Ranking minibinder variants against an LprI-like protein

The target is the lysozyme inhibitor LprI-like N-terminal domain-containing protein from Methylobacterium.

Target sequence: MNRHGEGAARSLSKAYGKATGQVDALCAEAVSSGIAYCLEAAQQVADKDLNATYARALASIGDDAEGRTWRARLKQAQQAWLRFRDADCGDLTVSEWGSGTGAGPAMSACLIAHTVERTAELRRRYDRR

Starting binder sequence: MTDDDFLERLVFSVSGSGAEDLRRLASALRDPDVKRVFVRGVTESDDPRDMEDMRELRERLRRNPEAAREILERFLAAMERRAEELDQ

Co-folded model of the target and the binder:
Amino acid sequence: MNRHGEGAARSLSKAYGKATGQVDALCAEAVSSGIAYCLEAAQQVADKDLNATYARALASIGDDAEGRTWRARLKQAQQAWLRFRDADCGDLTVSEWGSGTGAGPAMSACLIAHTVERTAELRRRYDRR
Amino acid sequence: MTDDDFLERLVFSVSGSGAEDLRRLASALRDPDVKRVFVRGVTESDDPRDMEDMRELRERLRRNPEAAREILERFLAAMERRAEELDQ
């Protein structure tokens, strides 16, 4: 009862094996339209959403002395968060996966997840509606 | 390029990954907010390096984003099934 679906396994094996003489062409297409390409595009969208949300958060804070201090502290917190995200998703992720062969997509997924989560957090704290 | 062709390219691009990598990637992409930005990335990207077949796919998916979401769901399922296979 330990057999599991062969469809996905055969699909992966078939894709890998059928281009023995054309591996370079398949690798080029995978780079241009594979998961790395899609994660890069997703990261750009996530970064854009974060930047827009962060700008709204800054704009929601008043312009008096108290507001200037608050804004400076928000900027300090955001910079610290960026350093945390980059460390968490960078060399730490590489160390956790050991082999390094799958680290690229894992790093990208980590960056996207952190960025989406931070955006949601800033919306909760600053988008008052 | 057909939806099945695109899915096959996605699957091929992770064919060398271990079970832990596949599970972590699938887990990250199952977050609804991450799924939304993934679909928006596929449909909204404007990359001058795209070949004609990718441009045609993107235009079709832009008009029907649910198809892009379905491709993502099928990709996630394929990664999870592969990860289970690797654990055996």

All structures and outcomes here are computed predictions rather than measurements, and real binding may differ.

1. Problem: Would a candidate with the binder mutations D33->W and V42->S bind the target better or worse than the starting design? Solution: Far worse, by prediction. In the starting binder's third helix, D33 rests against target V116 and V42 against target C38. The candidate has no reliable placement on the target. Tryptophan may crowd the first site, or polar serine may weaken the nonpolar contact at the second. The starting design is kept.

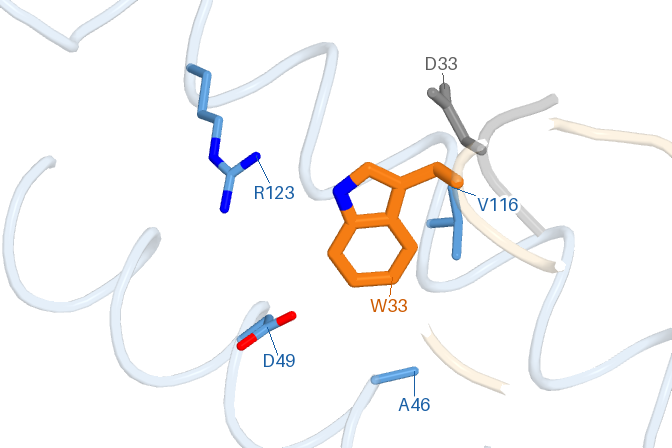
Binder mutation D33->W near target D49, V116 and R123, with the old side chain gray, the new one orange and target residues blue. Throughout, dashed lines are the polar contacts of just the one model drawn; the text goes by what most predictions agree on, which may be fewer bonds.

2. Problem: Following D21->L and G41->E, how does the binder compare with the best design so far? Solution: It is predicted to bind far worse. Binder D21, in the second helix, lies against target W97 and G102 and hydrogen-bonds to the G102 backbone, which a leucine side chain cannot do. Binder G41, in the third helix, grazes target A41, A42 and V45, where glutamate may not fit. Either could explain why the candidate's docking is uncertain, and both are dropped.

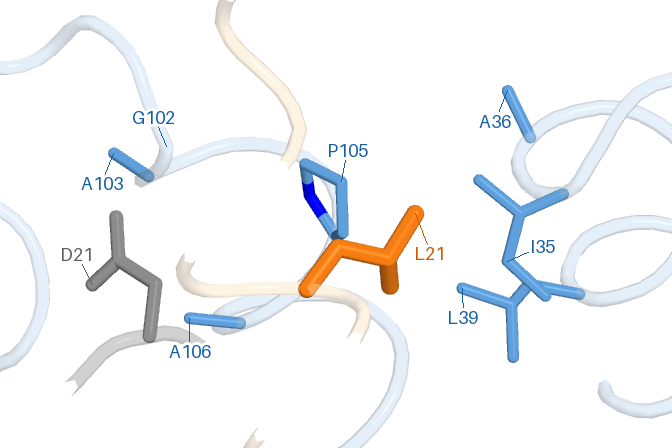
Binder D21->L, overlaid on the earlier pose, near target G102, P105 and A106.

3. Problem: Say whether D21->F with D50->N raises binding. Solution: It doesn't; predicted binding falls steeply. Phenylalanine removes the carboxylate that links binder D21 to the backbone of target G102. Binder D50, in a loop, only brushes target Y37, and asparagine keeps its shape without its charge. Position 21 seems the likelier cause, but there is no dependable complex to confirm it. Neither mutation stays.

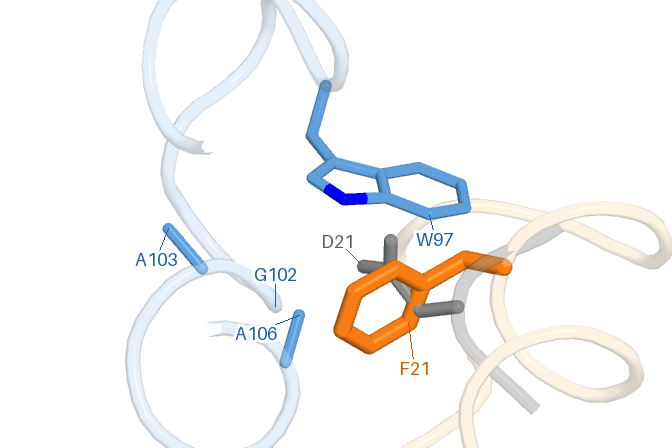
Binder D21->F, overlaid on the earlier pose, near target W97 and G102.

4. Problem: What is the likely effect of R58->I with F75->W? Solution: A loss in binding is expected. Binder R58, in the fourth helix, hydrogen-bonds to target Y37, and binder F75, in the fifth, sits against target I35. Isoleucine cannot supply that bond, and tryptophan may be too large for the phenylalanine's place. The new contacts are unresolved, and the pair is set aside.

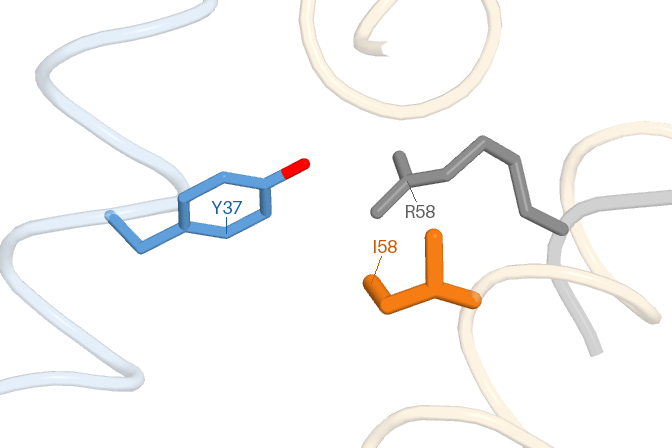
Binder R58->I beside target Y37.

5. Problem: True or false: with E8->W, the binder no longer binds as well as the best design so far. Solution: True, it is predicted to bind far less well. Binder E8, in the first helix, has no consistent contact with the target, yet with tryptophan there the binder cannot be placed with confidence. The contacts do not explain this result. E8 is retained.

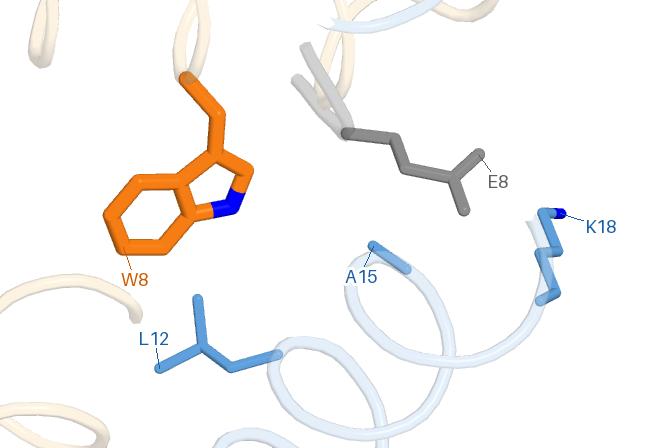
Binder E8->W, overlaid on the earlier pose, near target L12, A15 and K18.

6. Problem: Would the candidate with F12->M and D47->I bind better or worse than the best design so far? Solution: Neither; predicted binding is about the same. The binder shifts, and position 12 in its first helix trades target A30 for C27. Binder loop residue D47 leans on target Y37, which isoleucine hardly reaches. Both positions seem to allow some variation, but the starting design remains the best so far.

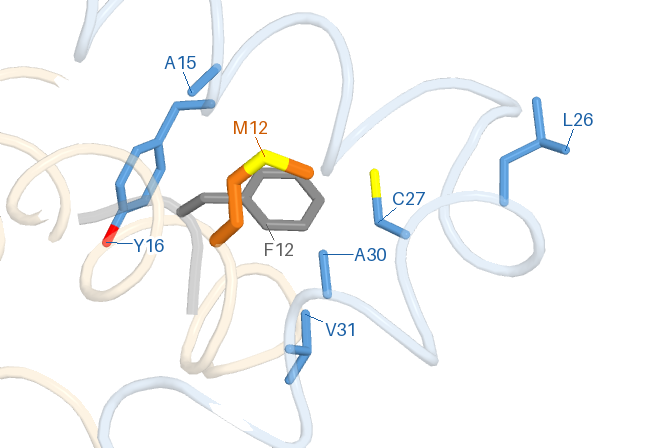
Binder F12->M near target L26, C27 and A30.

7. Problem: Following R40->V and R81->Y, how does binding compare with that of the best design so far? Solution: It is computed to be far weaker. Binder R40, in the third helix, lies along target V45 and forms a salt bridge with target D49, while binder R81, in the fifth, makes no lasting contact. The candidate finds no convincing fit. Short, uncharged valine cannot keep the salt bridge, a plausible cause, although R81->Y may contribute. Both are discarded.

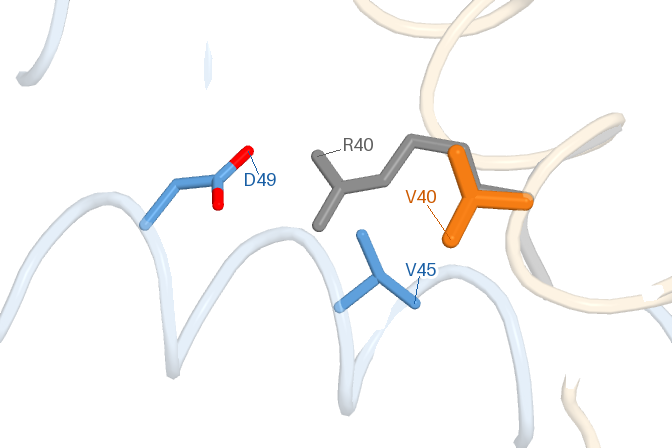
Binder R40->V, overlaid on the earlier pose, near target V45 and D49.

8. Problem: Say whether E8->D with R24->P raises binding. Solution: It doesn't; it greatly lowers modelled binding. Binder E8 has no regular target partner, but R24, in the second helix, forms a salt bridge with target E96 and rests on target W97. The candidate's position is undetermined. Proline lacks both the charge and the backbone NH that a helix needs, so it may distort this segment, though its effect is not isolated. Neither mutation is adopted.

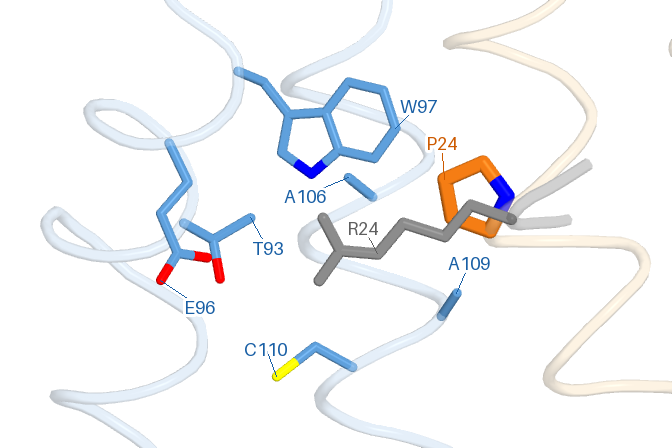
Binder R24->P near target T93, E96 and W97.

9. Problem: What is the likely effect of E20->V with G41->L? Solution: A large loss in predicted binding. Binder E20, in the second helix, skims target W97, and binder G41 skims target A41, A42 and V45. No trustworthy complex emerges after the change. Both glutamate and leucine at 41 accompany large losses, suggesting little room between the helices, although each comes with another mutation. The starting design stands.

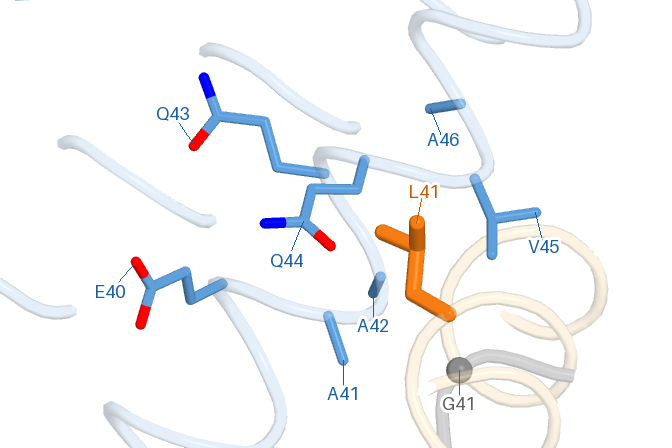
Binder G41->L, overlaid on the earlier pose, near target A41, A42 and V45.

10. Problem: True or false: with D5->E and R24->K, the binder no longer binds as well as the best design so far. Solution: False; it is now predicted to bind better. Binder K24 keeps the packing against target W97 but gives up the salt bridge to target E96. The binder shifts, and its R9 gains packing against target S33. Position 5, in the first helix, has no stable contact before or after. The salt bridge thus appears dispensable, though neither mutation can claim the gain alone. Both are carried forward.

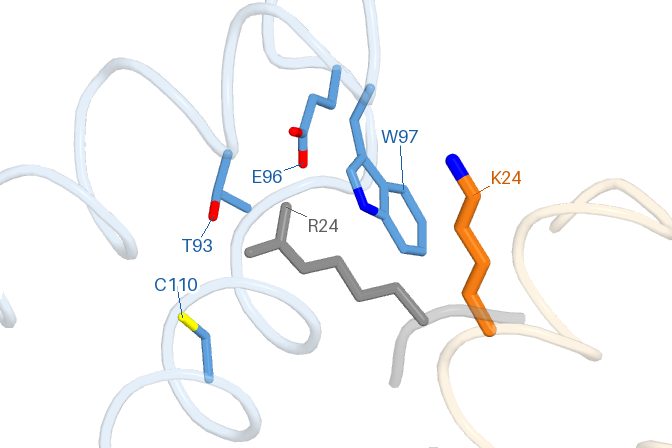
Binder R24->K near target E96 and W97.

11. Problem: Would the D21->Y candidate bind better or worse than the best design so far? Solution: Far worse, according to the prediction. Binder D21 now nestles against target W97, and tyrosine leaves the binding arrangement in doubt. This single mutation shows that position 21 matters in itself. Leucine, phenylalanine and tyrosine are all larger than aspartate and uncharged, so the site probably prefers a small or acidic side chain. D21 stays.

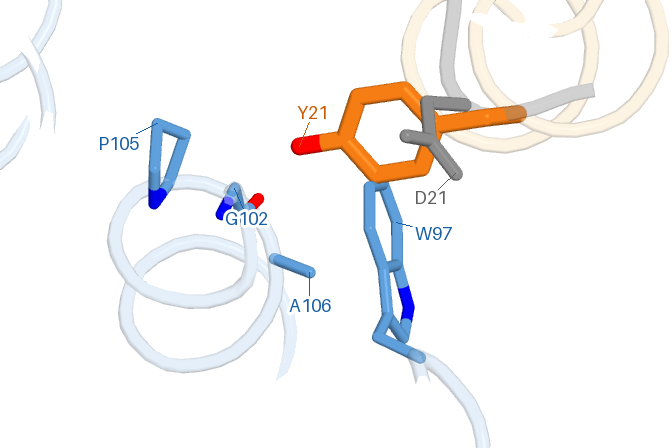
Binder D21->Y, overlaid on the earlier pose, near target W97, G102 and P105.

12. Problem: Following F12->D and S17->W, how does the binder compare with the best design so far? Solution: It is expected to bind better. Binder loop residue S17 has no settled contact, whereas W17 covers target G102 and P105. Meanwhile binder position 12 loses its packing, by now against target L26, and binder L25 loses touch with target P105. A broad ring suits the surface that glycine and proline offer and may outweigh those losses, though the mutations are not tested separately. Both are kept.

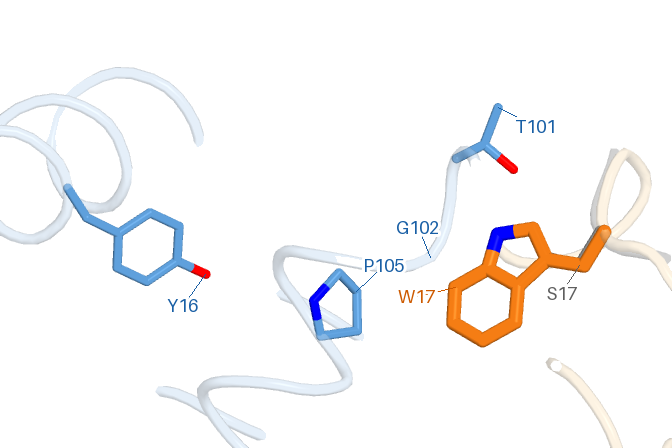
Binder S17->W near target T101, G102 and P105.

13. Problem: Say whether W17->D with V37->E raises binding. Solution: It doesn't; computed binding drops sharply. The first mutation removes the ring lying over target G102 and P105. The second puts a charge in the third helix where binder V37 meets the nonpolar target residues V45 and V116. Lost packing or a buried carboxylate could each account for the lack of a credible complex. Both mutations are rejected.

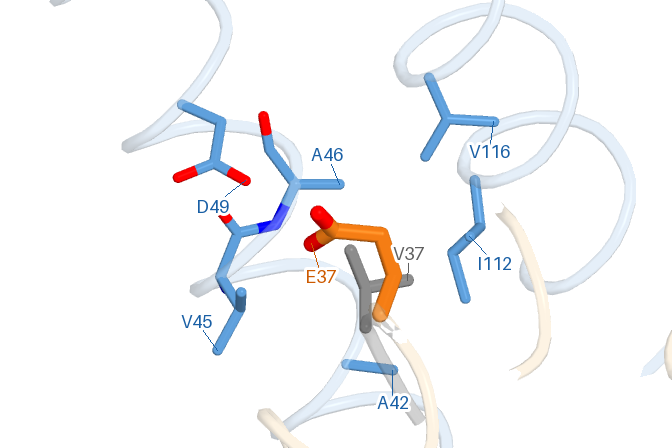
Binder V37->E, overlaid on the earlier pose, near target V45, D49 and V116.

14. Problem: What is the likely effect of D33->F with V42->K? Solution: The model predicts a large loss in binding. Binder D33 touches target V116 and binder V42 touches target C38, but their replacements cannot be located reliably. As in the first candidate, a bulky ring at 33 comes with a polar residue at 42, so crowding and lost nonpolar packing remain inseparable explanations. Neither mutation goes forward.

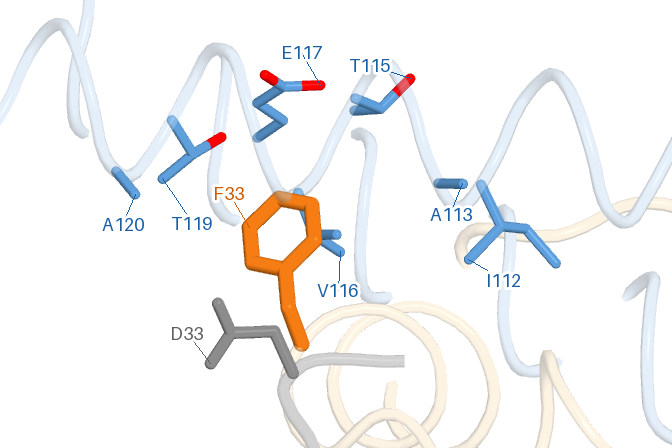
Binder D33->F, overlaid on the earlier pose, near target A113, V116 and E117.

15. Problem: True or false: with M54->K, the binder no longer binds as well as the best design so far. Solution: True, its predicted binding is weaker. Binder M54, in the fourth helix, lightly touches target S33 and Y37, while lysine settles against S33 alone. Uncharged methionine may be a better neighbour for the tyrosine ring, and lysine may pay a cost for shedding water. M54 is retained.

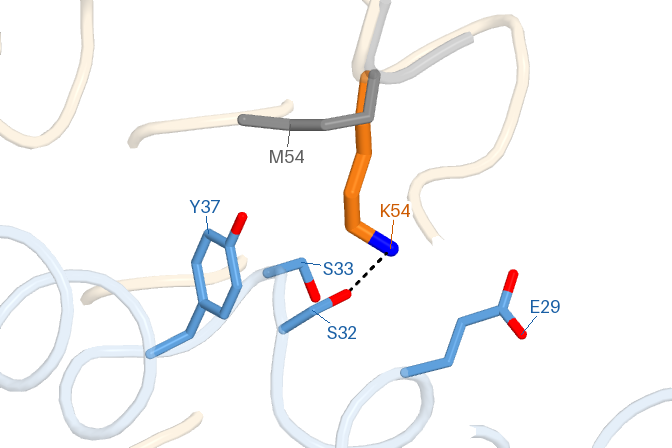
Binder M54->K near target S33 and Y37.

16. Problem: Would the F38->I candidate bind better or worse than the best design so far? Solution: Better, as modelled. Binder F38, in the third helix, contacts target I35, C38 and L39, whereas I38 contacts target L39 and A42. Elsewhere, binder L25 regains target P105 and binder V14 loses target I35. The smaller, branched side chain remains hydrophobic and may let the helices seat more comfortably. This mutation alone produces the gain and is carried forward.

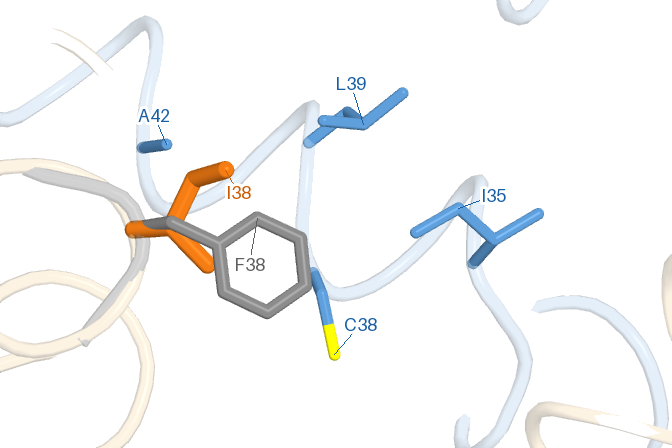
Binder F38->I near target I35, C38, L39 and A42.

17. Problem: Following D33->G and S45->V, how does the binder compare with the best design so far? Solution: It is predicted to bind better. Binder D33 presses on target V116, which glycine scarcely touches. Binder loop residue S45 only grazes target A41 and Q44, whereas valine packs against A41. Removing a charge beside one nonpolar residue and adding methyl groups beside another could both help, and their shares are unknown. Both mutations are kept.

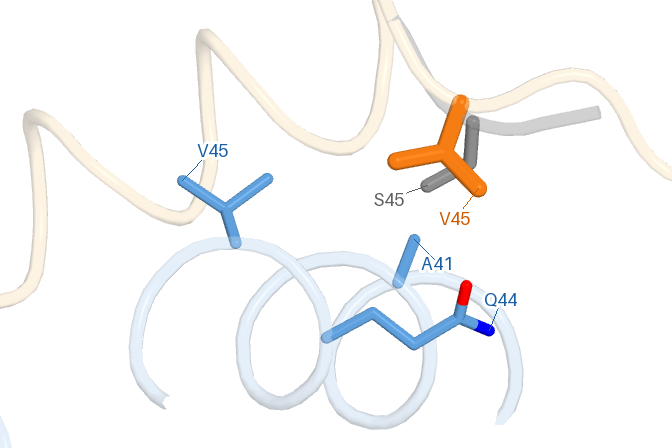
Binder S45->V near target A41, Q44 and V45.

The best design overall carries D5->E, F12->D, S17->W, R24->K, D33->G, F38->I and S45->V. It is predicted to bind far better than the starting design, and its interface is modelled with confidence.

Final binder sequence: MTDDEFLERLVDSVSGWGAEDLRKLASALRDPGVKRVIVRGVTEVDDPRDMEDMRELRERLRRNPEAAREILERFLAAMERRAEELDQ

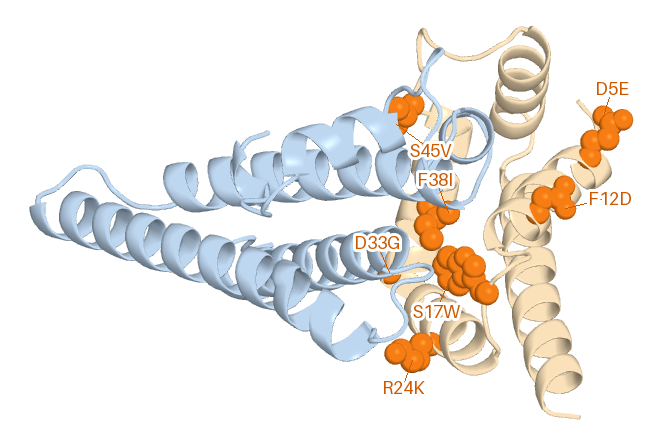
The whole final complex, with the target pale blue, the binder pale orange and side chains that differ from the start as orange spheres.

The predictions favor compact hydrophobic side chains along the binder's third helix and the following loop: V34 against target I112 and A113, V37 against target V45 and V116, I38 against target L39 and A42, V42 against target C38, and binder V45 against target A41. Binder R40 supplies the reach and positive charge to pair with target D49.

Around target W97 to P105, the favored binder has a broad aromatic ring at 17, aspartate at 21, lysine at 24 and leucine at 25. Target S33, G34, I35 and C38 are held by the binder's nonpolar F6, L10 and F75 and by hydrogen bonds from its R9 and S13. Target Y37 takes packing from binder D47 and M54 and hydrogen bonds from binder D50 and R58, while binder R49 pairs with target E40.

The clearest things to avoid in the binder, each predicted to hurt alone, are tyrosine at 21, lysine at 54 and tryptophan at 8. Paired mutations argue more tentatively against other bulky residues at 21, proline at 24, aromatic rings at 33, polar or charged residues at 37 and 42, larger replacements for G41, and removing the arginines at 40 and 58.